Q: The target is a glutaredoxin domain-containing protein from Chlorobiales, and the design is an 86-residue minibinder.

Target sequence: MDRKIVMYSTTWCPDCHRTERILNEQKIAFEKVDIEAEPAAAEIVMKHANGKRVVPTLVWNEQGSEKVLLNPRPAQLLEALGVA

Starting binder: MRYKVTYKGYKRPVILDDRAPGMSISVDGDRVIVYMYDSYNDRHWLITFDLQPDGRAKAIAEGLPEPYAPEPDRKVDMDARIERLN

In silico complex, binder last:
Amino acid sequence: MDRKIVMYSTTWCPDCHRTERILNEQKIAFEKVDIEAEPAAAEIVMKHANGKRVVPTLVWNEQGSEKVLLNPRPAQLLEALGVA
Amino acid sequence: MRYKVTYKGYKRPVILDDRAPGMSISVDGDRVIVYMYDSYNDRHWLITFDLQPDGRAKAIAEGLPEPYAPEPDRKVDMDARIERLN
Repeated sequence: MDRKIVMYSTTWCPDCHRTERILNEQKIAFEKVDIEAEPAAAEIVMKHANGKRVVPTLVWNEQGSEKVLLNPRPAQLLEALGVA
Repeated sequence: MRYKVTYKGYKRPVILDDRAPGMSISVDGDRVIVYMYDSYNDRHWLITFDLQPDGRAKAIAEGLPEPYAPEPDRKVDMDARIERLN
């Protein structure tokens, strides 16, 4: 399936590492973008998170609708991705 | 104290500097213990790096309690390379 998930992240963020581990364990493909390395990516996150640099932030399209998760808890992540 | 940390899965290293605001670093034997403030998520972390002889470290980050919410998930395991700078 071509669910193109983008995970906006930073290298020092433990929540980002946890979310990445879950995605890898579930064998869900994603593109990881470092918002400190790419200022335009930080702006995208801030638009979704009311001006805050929330990481991890996951964005993808599902059936023509944009889906956004702002630093989801593991259960929220799994539910949104249809694995729990 | 200053350390360069490269986490598995990321190319860009992090400089941990105990002179930086919201950061303190202490060393206990083969452990480097870092207290840091995550201003992006408004969360405090206690990160313990268990040093290995070859420069690898197992890191465990523990989220410290928030004043107004139960702290849900407390620990995150990370793999890193860590090097003391000065």

Where is the site?

A: It centers on the target's T10–C13 loop, including W12, and the helix carrying P14, D15, H17, R18 and R21, flanked by K32–E36 and R53–V55. All structures and outcomes here are computed from models of the interface, not measured.

Q: Binder Y7 touches target T11, W12 and H17, and binder R12 pairs with target D34 and E36. Binder Y40 nestles among target T10, W12, I35, E36, R53 and V55, while binder D77 makes a backbone hydrogen bond with target R21. What happens to binding with Y7H, R12V, Y40I and D77W?

A: It is predicted to get much weaker. No reliable pose emerges, and no single replacement can be blamed.

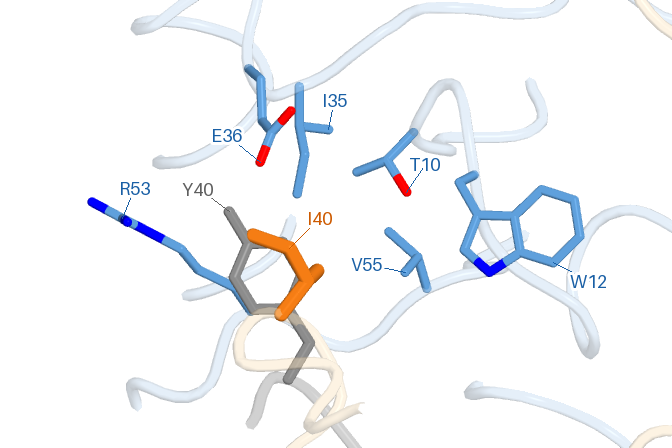
Y40I is shown near target W12, E36 and V55, with the old side chain gray, the new orange and the target blue. Each close-up shows one of several predicted models, with close polar atoms joined by dashes; the text counts only contacts that most of the models share.

Q: Binder M36 touches target W12, and binder M78 touches target P14 and H17. Do M36Q and M78Y, with R12S and D77T, improve recognition?

A: No, predicted recognition worsens. The placement is uncertain, though losing the arginine's salt bridges may contribute.

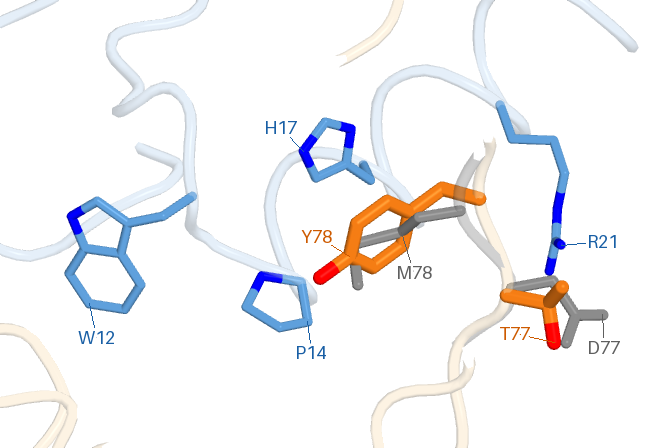
M78Y and D77T are shown near target P14, H17 and R21.

Q: Binder N41 hydrogen-bonds to target V55's backbone, and binder W45 covers target P14 and D15. Can N41Y with W45M be regarded as beneficial?

A: No, the pair is predicted to be highly detrimental. Without a dependable pose, lost hydrogen bonding or ring packing is only a guess.

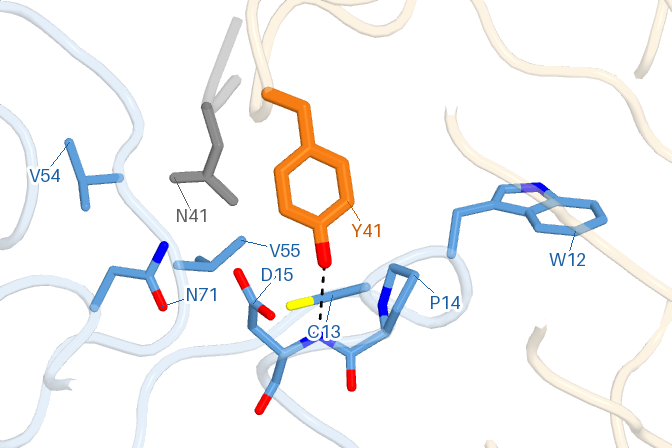
N41Y is shown near target V54, V55 and N71.

Q: Binder Y40 hydrogen-bonds to target E36, while binder P72 has no stable contact. Are Y40F and P72E worth it?

A: Probably, yes. A gain is predicted, making this the best design so far. Phenylalanine keeps most of the packing without the hydrogen bond, suggesting the ring matters more than the hydroxyl. Binder E72 finds no steady partner, and neither replacement earns sole credit.

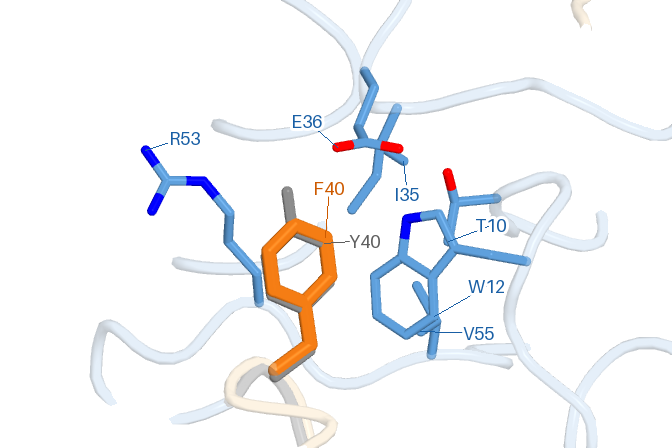
Y40F is shown near target W12, E36 and V55.

Q: Binder Y10 hydrogen-bonds to target S9 and lies against target H17 and K32. Binder D73 now meets target R18, R73 and P74. What do Y10F and D73S, with R12M and D77N, do to affinity?

A: They lower predicted affinity sharply. No clear arrangement emerges; removing several polar groups together may be the cause.

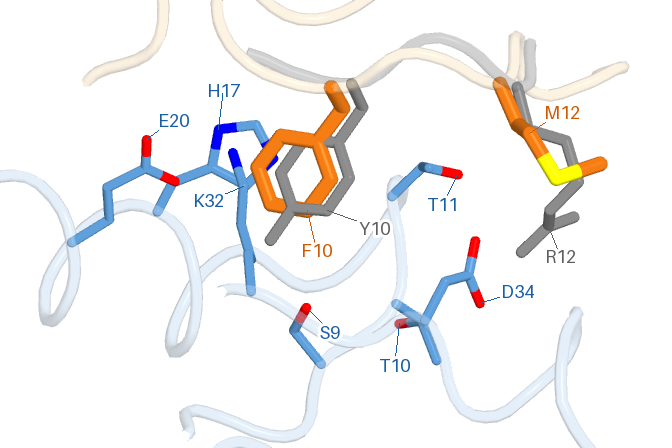
Y10F and R12M are shown near target S9, K32 and D34.

Q: Binder R43 forms a salt bridge with target D15, which binder W45 also touches. What happens with R43N and W45R?

A: Modelled binding gets much weaker. Binder R45 takes over the salt bridge and N43 disengages. The tryptophan's packing against target P14 is gone, and charge probably cannot substitute for it.

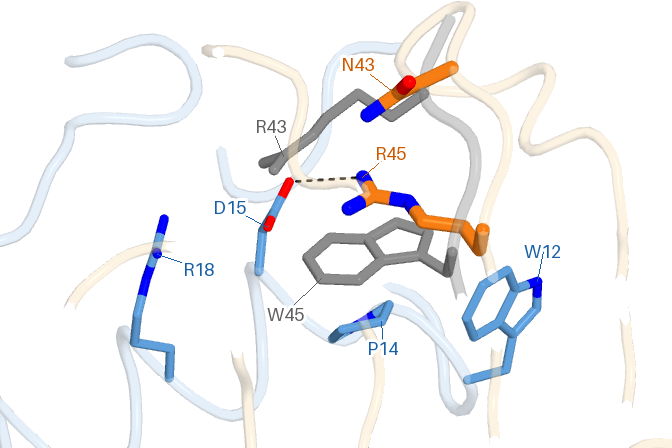
W45R and R43N are shown near target P14, D15 and R18.

Q: Binder V76 and M78 both rest against target P14 and H17. Do V76Y and M78S improve recognition?

A: No, predicted recognition worsens greatly, with no trustworthy pose. Enlarging one nonpolar side chain and shrinking another may spoil the fit against the helix.

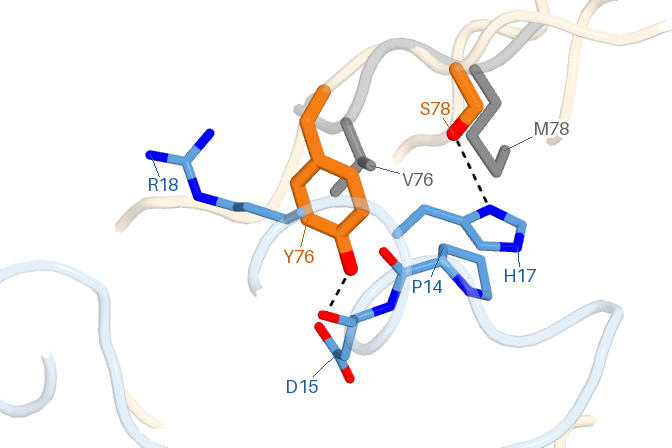
V76Y and M78S are shown near target P14, H17 and R18.

Q: Binder R12 pairs with target D34 and E36 and has a backbone hydrogen bond with target T11. Is R12K alone beneficial?

A: No, it is predicted to be inconsequential and is set aside. Lysine keeps both salt bridges, so either positive side chain seems to serve.

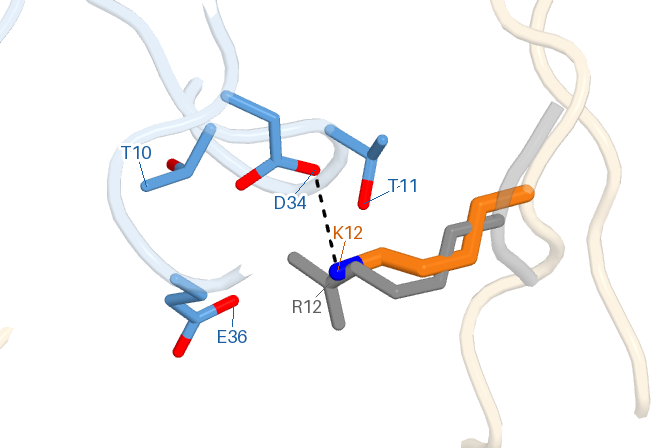
R12K is shown near target T11, D34 and E36.

Q: Binder Y7 and D38 both touch target W12, and the aspartate sits near the like-charged target D15. Are Y7R and D38N worth it?

A: Probably not; binding is predicted to fall steeply. The pose is unresolved, but losing the tyrosine may outweigh any relief of repulsion.

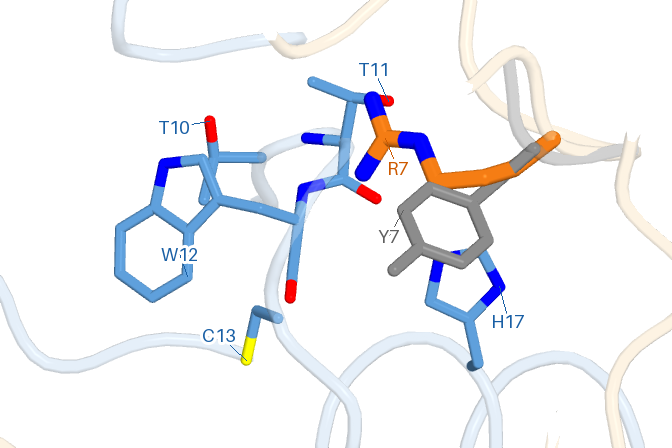
Y7R is overlaid on the earlier pose near target W12 and H17.

Q: Binder G9 makes a backbone hydrogen bond with target K32, which binder Y10 also touches. What do G9W, Y10D, R12S and F40Y do to affinity?

A: They lower predicted affinity. Binder W9 reaches target E20 and R21, and binder Y40 regains its hydrogen bond. Binder D10 pairs with target K32 but approaches target E20, while binder S12 forms no salt bridges. Repulsion and lost contacts plausibly outweigh the gains.

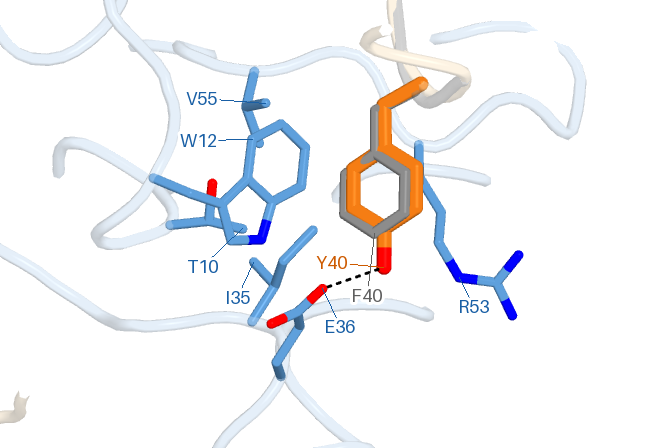
F40Y is shown near target T10, W12 and E36.

Q: Binder R56, on a strand, has no lasting target contact. What happens with R56N?

A: Nothing really; predicted binding is roughly unchanged, and it is not kept. Asparagine also stays clear of the target.

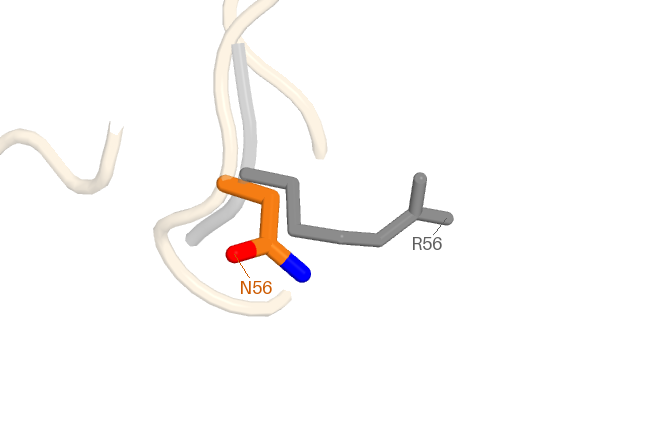
R56N is shown with no target residue nearby.

Q: Binder Y7 and Y10 share target H17, binder F40 touches target W12, and binder D73 pairs with target R73. Do Y7V, Y10L, F40Y and D73I improve recognition?

A: No, predicted recognition is far worse. The binder cannot be placed reliably, perhaps because two aromatic rings go at once.

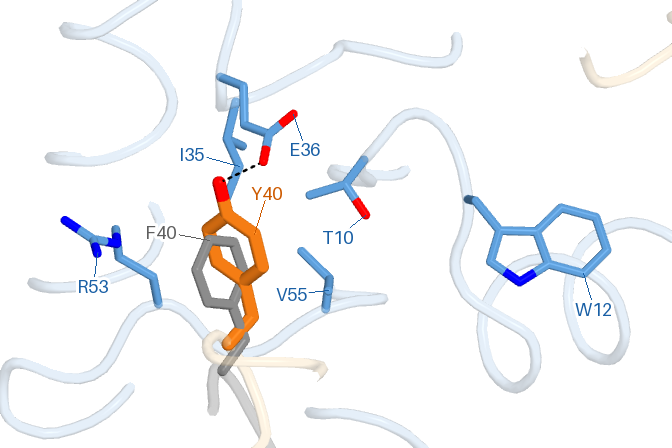
F40Y is shown near target I35, R53 and V55.

Q: Binder P70 and D77 only graze target R73 and R21, respectively. Can P70D and D77N, with R12K and F40Y, be regarded as beneficial?

A: Yes, they are predicted to be beneficial, and this becomes the best design so far. Binder K12 keeps both salt bridges, and binder Y40 again hydrogen-bonds to target E36. Binder Y10 switches its hydrogen bond from target S9 to E20, while binder D70 and N77 touch little or nothing. The round does not isolate the source of the gain.

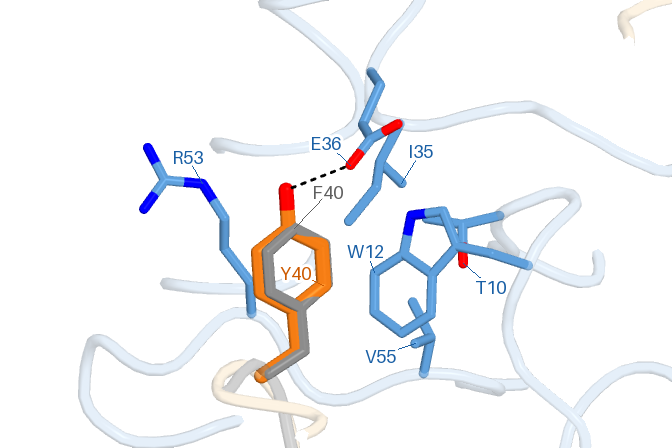
F40Y is shown near target W12, I35 and E36.

Q: Binder V14 sits against target T11 and W12, and binder Y10 and Y40 hydrogen-bond to target glutamates. Is V14A worth it alongside Y7F, Y10F and Y40F?

A: Probably not; a large fall is predicted. The rings still pack, but those hydrogen bonds vanish, binder A14 loses contact, and binder K12 loses its salt bridges. Rings alone seem insufficient.

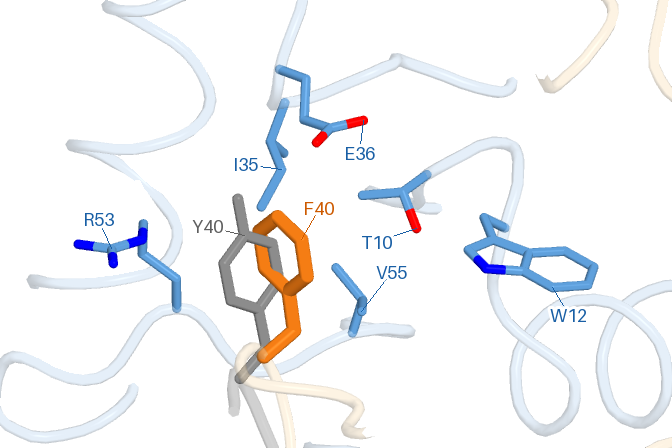
Y40F is shown near target T10, E36 and R53.

Q: Binder G63, on a strand, makes no stable target contact. What does G63L do to affinity?

A: It raises predicted affinity and joins the best design so far. Leucine has no steady target contact either, but binder M36 now packs against target P14, and binder R43 against target D15. The effect may be indirect, perhaps from steadying a strand that glycine leaves flexible.

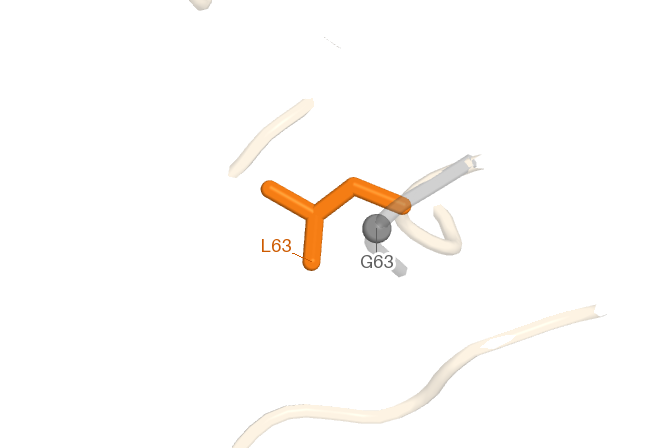
G63L is shown with no target residue nearby.

Q: Binder Y7 now touches only target H17. What happens with Y7T?

A: Predicted binding gets much weaker, with no convincing pose. As the only replacement, it suggests that tyrosine supports the interface or the binder's fold in a way threonine cannot.

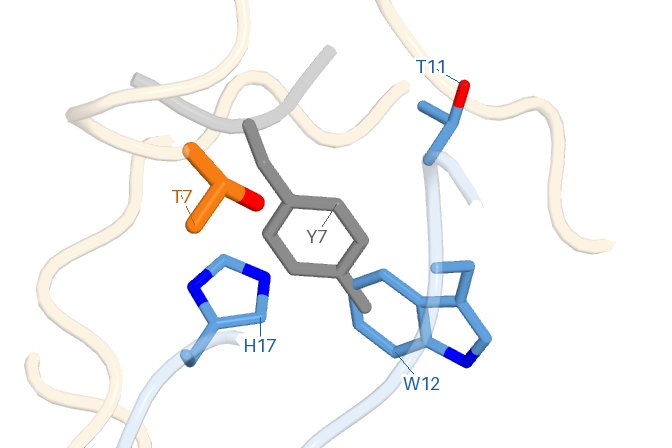
Y7T is shown near target T11, W12 and H17.

Q: Binder E72, in a loop, has no steady partner on the target. Does E72L improve recognition?

A: No; predicted recognition is essentially unaffected, so glutamate stays. Leucine finds no partner either, which may explain the tolerance.

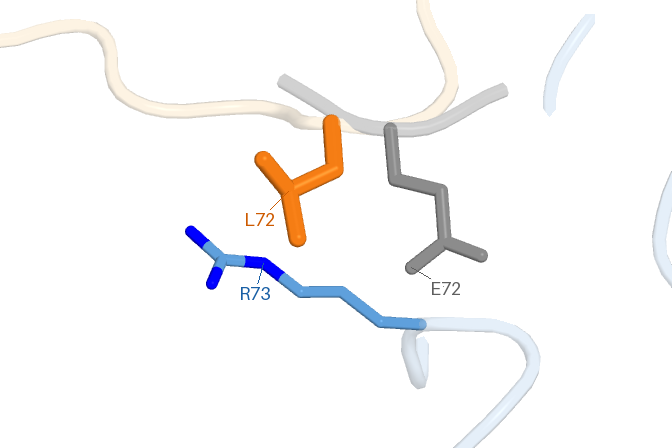
E72L is shown near target R73.

Q: Which design is best overall?

A: The one from the G63L round, predicted to bind far better than the start, with a confidently modelled interface. It carries R12K, G63L, P70D, P72E and D77N, with tyrosine restored at position 40.

Final binder: MRYKVTYKGYKKPVILDDRAPGMSISVDGDRVIVYMYDSYNDRHWLITFDLQPDGRAKAIAELLPEPYADEEDRKVNMDARIERLN

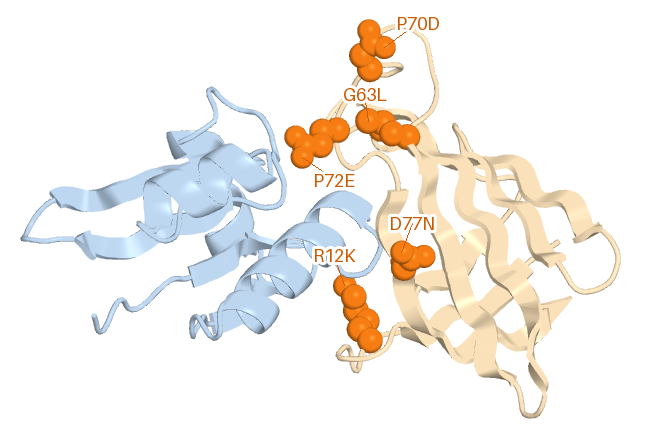
The final complex shows the target in pale blue and the binder in pale orange, with changed side chains as orange spheres.

Q: What does this target want from a binder?

A: The predictions favor tyrosines at binder positions 7 and 10 against target H17, an aromatic ring at 40 beside target W12 and V55, and a positive side chain at 12 facing target D34 and E36. They also favor nonpolar packing from binder V14, M36, W45, V76 and M78 across the target's loop and helix, binder N41 and R43 as polar partners, and leucine at 63 as likely indirect support.

They disfavor shrinking the aromatic residues, neutralizing position 12, or stripping several hydrogen bonds together. Among these preferences, single replacements back only binder Y7, L63 and the interchangeability of arginine and lysine at 12; the rest is inferred from contacts and grouped changes.